# Variants of a minibinder against a Bacillota flavodoxin family protein

The target is a flavodoxin family protein from Bacillota.

Target sequence: MKIAIVYKSITGNTKLLAEAIKEEVPKADIVYFGEPKKDIQADLFIIGSWTDKGMCATEITEFMKNIKNAKVAYFGTAGFGGSEEYYEKLFERIKININDSNKILGKFFCQGKMPMQVRDRYVGLIKEHPDDKKLKVSVENFDKALTHPDEKDIQNVKKWIKEIL

Starting binder sequence: SDVFDDPENREGLREALKVLRKMGFDNDRFFTRFFRYNPELLRKFARVYKRYKRYRGDGKLGRKIYREMRRAAMEALIIFLDR

Co-folded model of the target and the binder:
Amino acid sequence: MKIAIVYKSITGNTKLLAEAIKEEVPKADIVYFGEPKKDIQADLFIIGSWTDKGMCATEITEFMKNIKNAKVAYFGTAGFGGSEEYYEKLFERIKININDSNKILGKFFCQGKMPMQVRDRYVGLIKEHPDDKKLKVSVENFDKALTHPDEKDIQNVKKWIKEIL
Amino acid sequence: SDVFDDPENREGLREALKVLRKMGFDNDRFFTRFFRYNPELLRKFARVYKRYKRYRGDGKLGRKIYREMRRAAMEALIIFLDR
């Protein structure tokens, strides 16, 4: 089986998941591990991204549009996590970019730490809108995400990919 | 179908961009693309904006609906800022 592991990571969160997945995939089956590029031939694409404005990275949307007649497994990190409902909605948006000729085998998401600049933006919004309880939840979520991806996330993504393979 | 096929959503977008700029986020092109990918967020804002237009001359009620409109924009912004 030809397996390509393709990911986009900015701060390393998604790369941690990609490296954990690589450890579980038989080395002889890996035909590619890295960022999106043209002309990768594989039977299974394991594709991952950080979250960019409620979507996956642009590079990943462009890559996925060109995959046809293959199997796809998706993984991602998002700072605003902690509910499967959020991950489901996020993936529903992402999978629009996966051509219908492909078979989606599954998805995996966990939290990933965000840069402090995001927290500063949330705190600034709280000062402007002190009555908004959702802003307080966002700061609490930011703080919770600081330790993610953690060791349990790594074990969970490894378990997930073993079930896919 | 494209969320921008509905003229109420197009009008909602123009107002959402104004509200976001007042909040310090002058990123019209990025928010337009964001709302295309997150159409439910725009539809929610547009529904509240329609109520705001109807009642904005009603003092207390108009101010209440305006706060709801800003909260809808803030919800979109929280997701927009997610990494």

Every structure and binding outcome here is a computed prediction, and none has been measured.

1. With R70Y+D82V present, the binder's hold on the target is predicted to loosen greatly. In the starting design, binder R70 in helix 4 hydrogen-bonds to target H129, while D82 in the C-terminal loop hydrogen-bonds to target Y86 and the backbone of target G79 and F80. The candidate cannot be placed reliably on the target. A valine side chain cannot form hydrogen bonds, which may contribute, but the effects of the two mutations cannot be separated. Neither is kept.

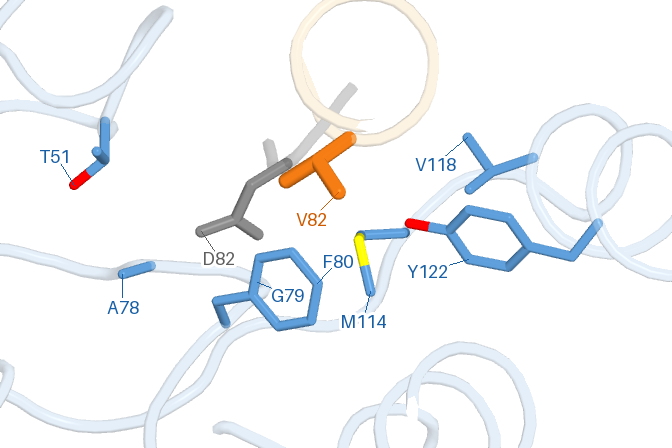
Binder mutation D82V, with the old side chain in gray, the new one in orange and target residues, including T51, G79 and F80, in blue. The close-ups each come from a single predicted structure, whose polar contacts are dashed; the discussion ignores those that don't recur across predictions.

2. Set against the starting design, the I78H+D82Q candidate shows about the same predicted binding. In helix 4, binder H78 stays against target K134 and L135, trading isoleucine's contacts with target F80 and Y122 for a hydrogen bond to target D132. Binder Q82 gives up the aspartate's hydrogen bonds and instead bonds to target R93 and, backbone to backbone, to target K53 and G54. The binder shifts on the target, and the new contacts may offset those lost. The starting design is retained.

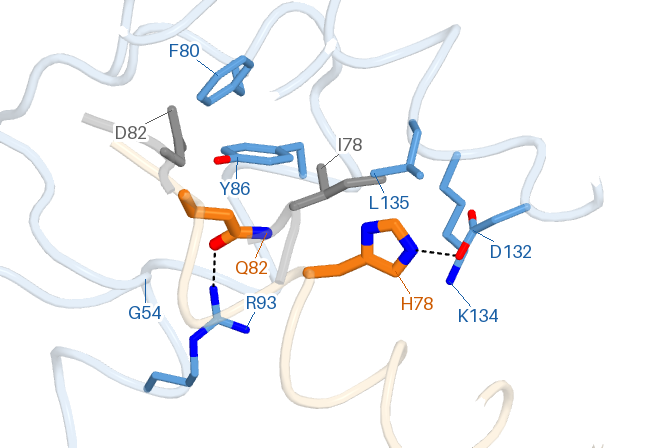
Binder mutations I78H+D82Q with target G54, Y86, R93, D132, K134 and L135.

3. For M74I, predicted affinity is far higher than for the starting design. Binder M74 in helix 4 rests against target H129 and L135, and isoleucine keeps both contacts while adding target D132. Elsewhere, binder D82 loses contact with target T51. Isoleucine is branched and less flexible than methionine, so it may fill this patch more snugly and give up less freedom on binding. This candidate becomes the best design so far.

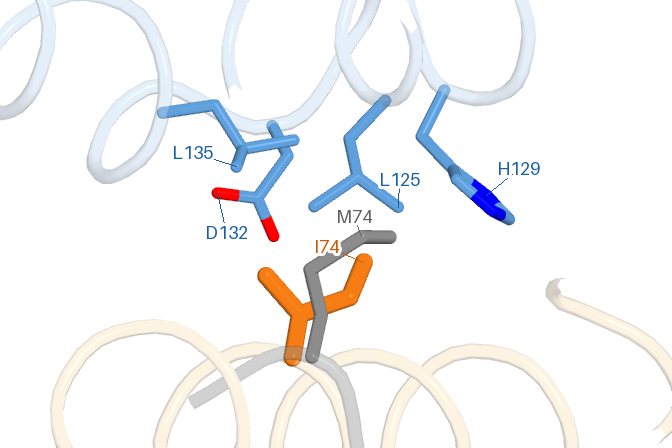
Binder mutation M74I with target L125, H129, D132 and L135.

4. The F80I candidate loses predicted affinity relative to the best design so far. Binder position 80, near the end of helix 4, touches target K53 with either side chain. Binder Y37 gains a contact with target I96, but binder F25, F34 and I78 lose theirs with target R121, K53 and F80, respectively. The flat aromatic ring may lie along the lysine better than isoleucine does and help seat the rest of the interface. The binder keeps F80.

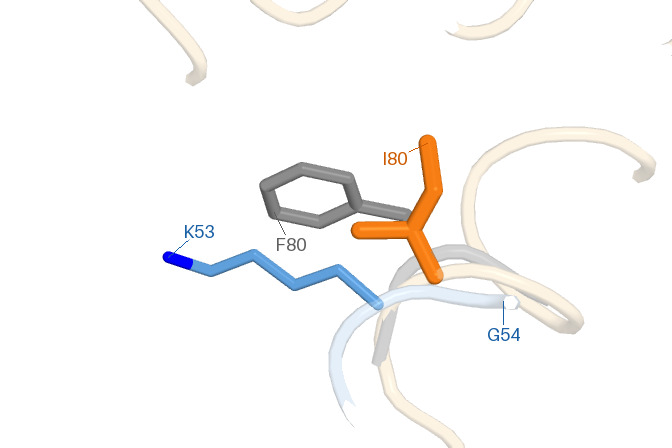
Binder mutation F80I with target K53 and G54.

5. R71I+L77H gives a far worse predicted binder. Both positions lie in helix 4, where binder R71 only grazes target D132 and L77 makes a hydrophobic contact with target L125. No dependable arrangement of the complex emerges, so the new contacts are unknown. A polar histidine plausibly suits the target leucine poorly, although the change at binder position 71 may also matter. Both mutations are dropped.

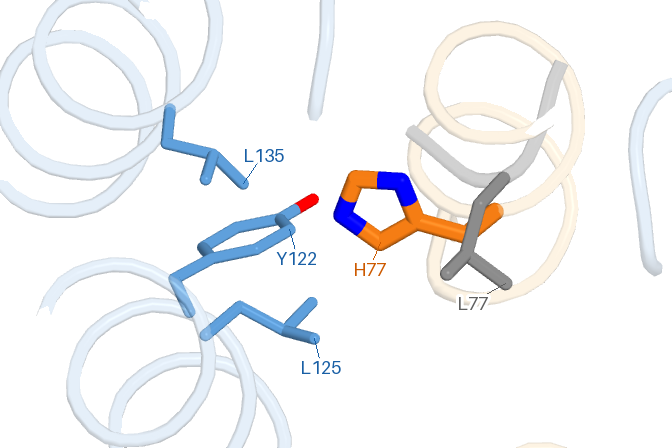
Binder mutation L77H with target Y122, L125 and L135.

6. The D82M candidate seems, in the prediction, to bind less strongly than the best design so far. Methionine still lies against target G79 and F80, reaches target M114 and forms a backbone hydrogen bond with target K53. However, the aspartate's hydrogen bonds disappear, as does the backbone bond between binder R83 and target T51. Added hydrophobic contact apparently does not make up for a carboxylate bonded to the target loop. The binder keeps D82.

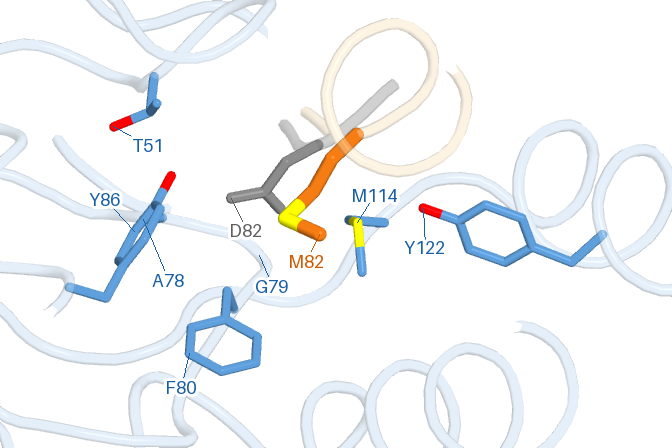
Binder mutation D82M with target T51, G79, F80, Y86 and M114.

7. With D82E present, the binder's hold on the target is expected to loosen. Glutamate preserves the charge and the hydrogen bonds to target G79, F80 and Y86, and new contacts appear, including binder I79 against target F80. Yet binder R83 loses its backbone bond to target T51 and its contact with target M114, as it does with D82M. The longer side chain may reach the same partners only by displacing the binder's terminus. The mutation is not kept.

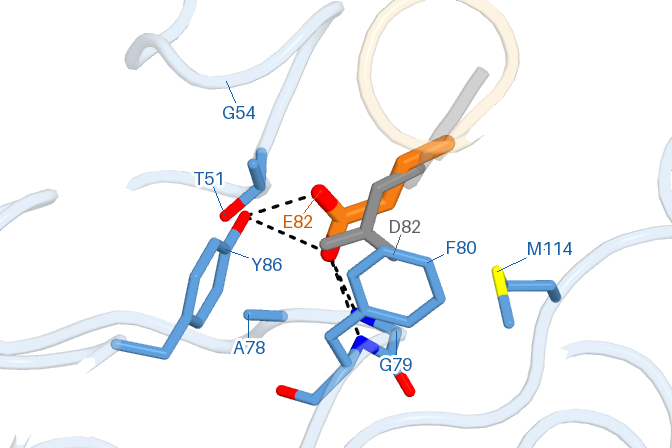
Binder mutation D82E with target T51, G79, F80, Y86 and M114.

8. Set against the best design so far, the R70E candidate shows superior predicted binding. Binder R70 both touches and hydrogen-bonds to target H129, whereas glutamate keeps the contact without the bond. Binder I78 also loses contact with target F80. These changes do not explain the gain, though they suggest that the hydrogen bond to the histidine is dispensable. R70E is carried forward with M74I.

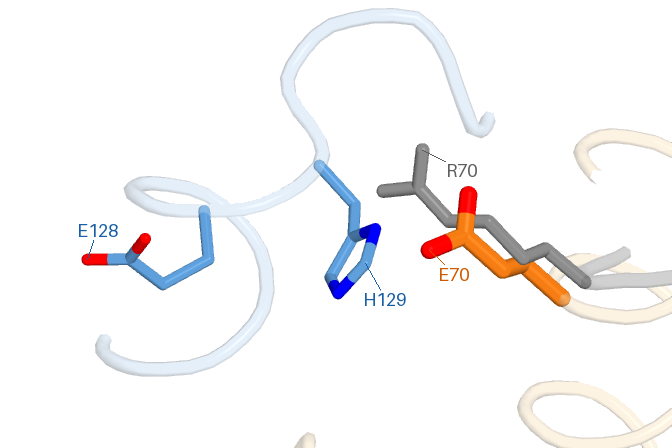
Binder mutation R70E with target E128 and H129.

9. For R71K, predicted affinity is similar to that of the best design so far. Arginine and lysine at this helix 4 position each make only glancing contact with target D132. The exchange preserves a long, positively charged side chain at the edge of the interface, which probably accounts for the lack of effect. The binder keeps R71.

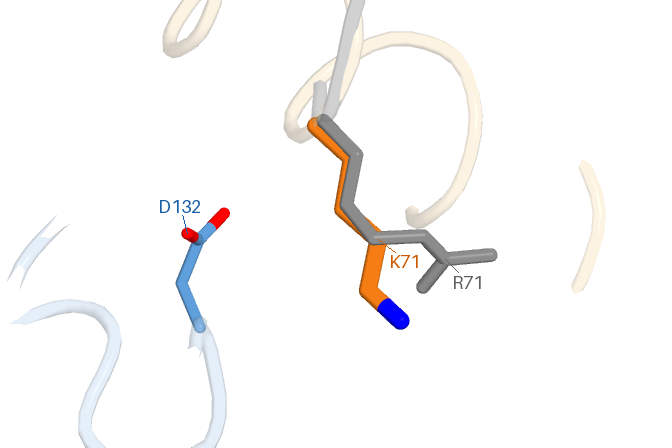
Binder mutation R71K with target D132.

10. The I78K candidate loses a great deal of predicted affinity. Binder I78 nestles against target K134, L135 and S138, and its backbone hydrogen-bonds to target Y122. Lysine merely brushes target Y122, K134 and S138, and the binder's terminal loop rearranges its backbone bonds, losing the one to target T51. A positive charge is likely unwelcome beside the target's hydrophobic L135 and like-charged K134. The binder keeps I78.

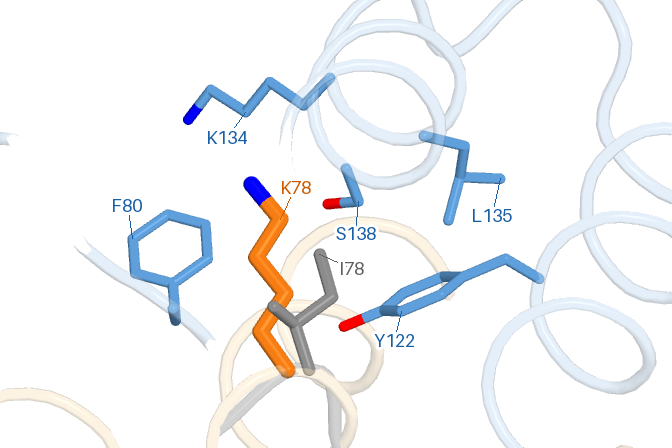
Binder mutation I78K with target F80, Y122, K134, L135 and S138.

11. R83L gives a worse predicted binder. R83, the binder's C-terminal residue, stretches across target W50, M114, P115 and V118. Leucine retains the backbone bond to target T51 and the contacts with W50 and P115, but no longer reaches M114 or V118. Binder I78 regains contact with target F80 while losing its bond to target Y122. Arginine's length may be what suits this largely nonpolar surface, and the binder keeps R83.

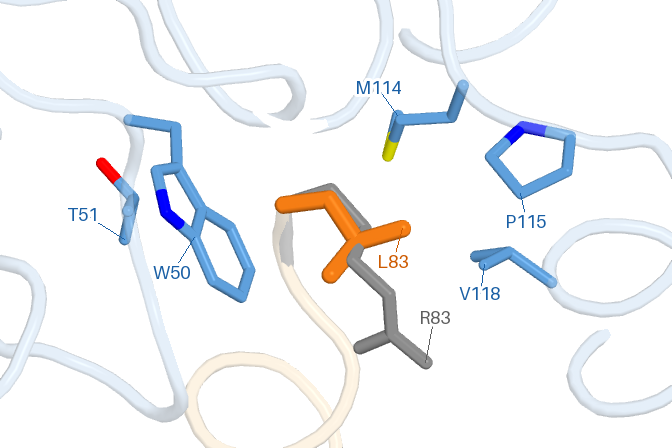
Binder mutation R83L with target W50, T51, M114, P115 and V118.

12. As modelled, the F34Q+D82N candidate seems to bind far less strongly than the best design so far. Before the change, binder F34 in helix 2 leans on target K53, and D82 bonds to target G79, F80 and Y86. Afterwards, the binder's position is too uncertain to assign contacts. Asparagine has aspartate's size without its charge, and glutamine lacks the aromatic surface of phenylalanine. Either loss, or both, could be responsible, and neither mutation is kept.

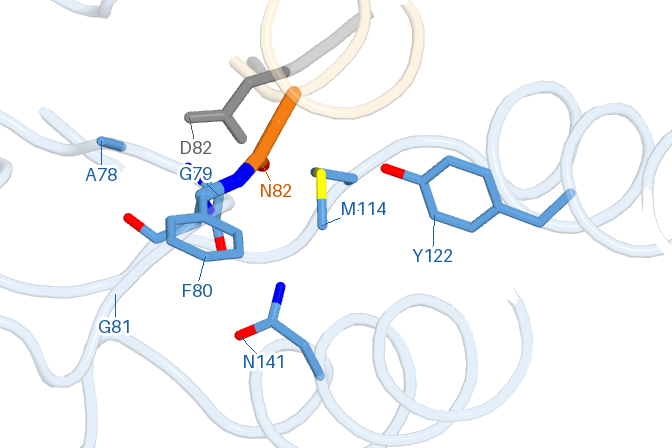
Binder mutation D82N with target A78, G79, F80 and G81.

13. With R71Y+I78V present, the binder's hold on the target is predicted to loosen. Binder Y71 engages more than arginine does, lying against target D131 and D132 and hydrogen-bonding to D131. Binder V78 keeps the backbone bond to target Y122 and touches target F80, Y122 and S138, but loses K134 and L135. The smaller valine may leave that patch underfilled, although neither mutation is tested alone. Both are dropped.

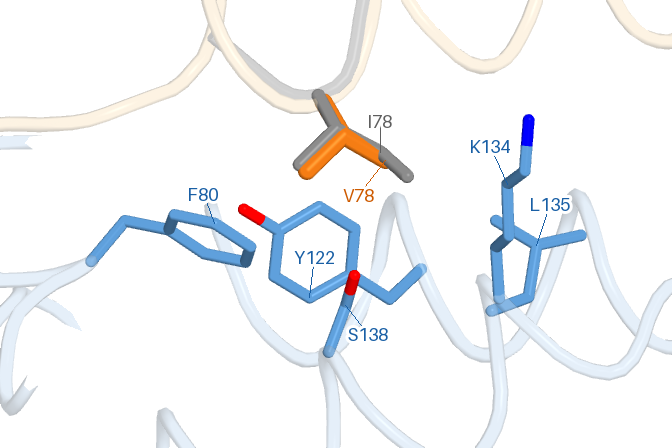
Binder mutation I78V with target F80, Y122, K134, L135 and S138.

14. Set against the best design so far, the F30D+L77I candidate shows superior predicted binding. The partners are unchanged: binder position 30 in helix 2 touches target K53, and position 77 in helix 4 touches target L125. Aspartate may complement the lysine's charge, though no salt bridge appears, and isoleucine may fit the leucine more closely. The contacts do not reveal which mutation helps. Both are carried forward.

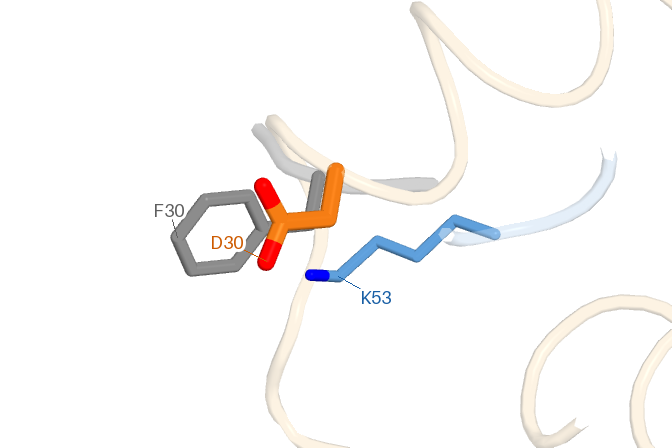
Binder mutation F30D with target K53.

15. For F80D, predicted affinity is lower than for the best design so far. The binder's aromatic contact with target K53 gives way to a salt bridge, and binder D30 forms another with the same lysine. Binder D82 gains contact with target T51, while I78 loses its backbone bond to target Y122. Together with F80I, this suggests that the ring is worth more here than charge pairing, perhaps because charged groups must shed water to pair. The binder keeps F80.

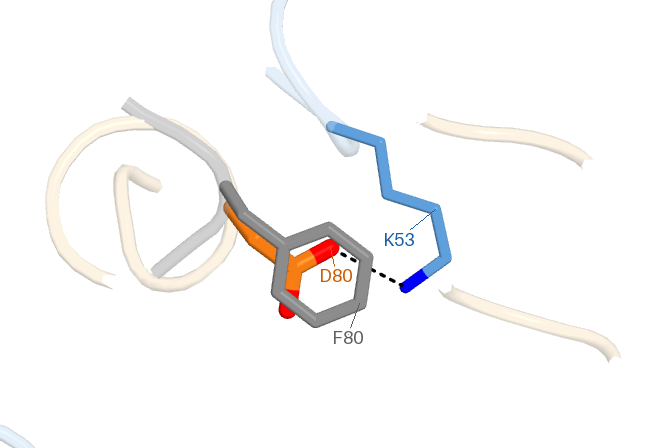
Binder mutation F80D with target K53.

The best design overall carries F30D+R70E+M74I+L77I. It is predicted to bind far better than the starting design, and its interface is modelled with confidence.

Final binder sequence: SDVFDDPENREGLREALKVLRKMGFDNDRDFTRFFRYNPELLRKFARVYKRYKRYRGDGKLGRKIYREMERAAIEAIIIFLDR

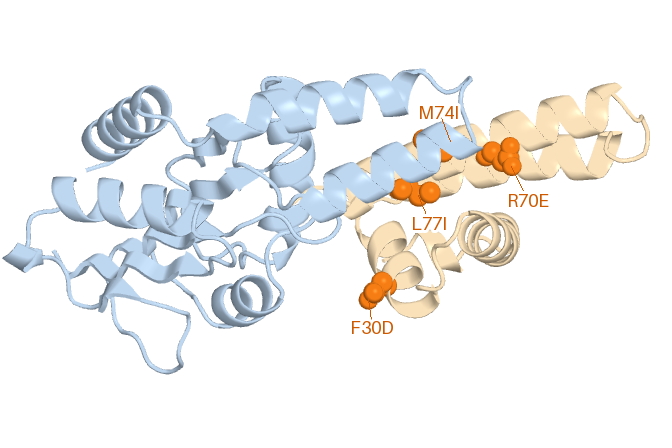
The whole final complex, with the target in pale blue, the binder in pale orange and the side chains that differ from the start as orange spheres.

The predictions favor a binder whose helix 4 presents branched hydrophobic side chains to the target surface around L125, H129 and L135. Isoleucine at binder position 74 gives the largest gain from a single mutation. Isoleucine also suits positions 77 and 78, although I77 is tested only together with D30. At the edge, glutamate is preferred over arginine at binder position 70, and position 71 accepts arginine or lysine.

Toward the binder's C terminus, the predictions favor an aromatic F80 against target K53, a short acidic D82 bonded to target G79, F80 and Y86, and a long R83 spanning target W50, M114, P115 and V118. Binder F25, F34, Y37, N38, E75 and L81 add supporting contacts, but none is tested individually.

The predictions disfavor lysine at binder position 78, isoleucine or aspartate at 80, and leucine at 83. They also disfavor replacing D82, even with glutamate, the only tolerated case being glutamine paired with H78 in a shifted pose. A new hydrogen bond or salt bridge does not reliably raise predicted affinity when existing packing is lost along with it.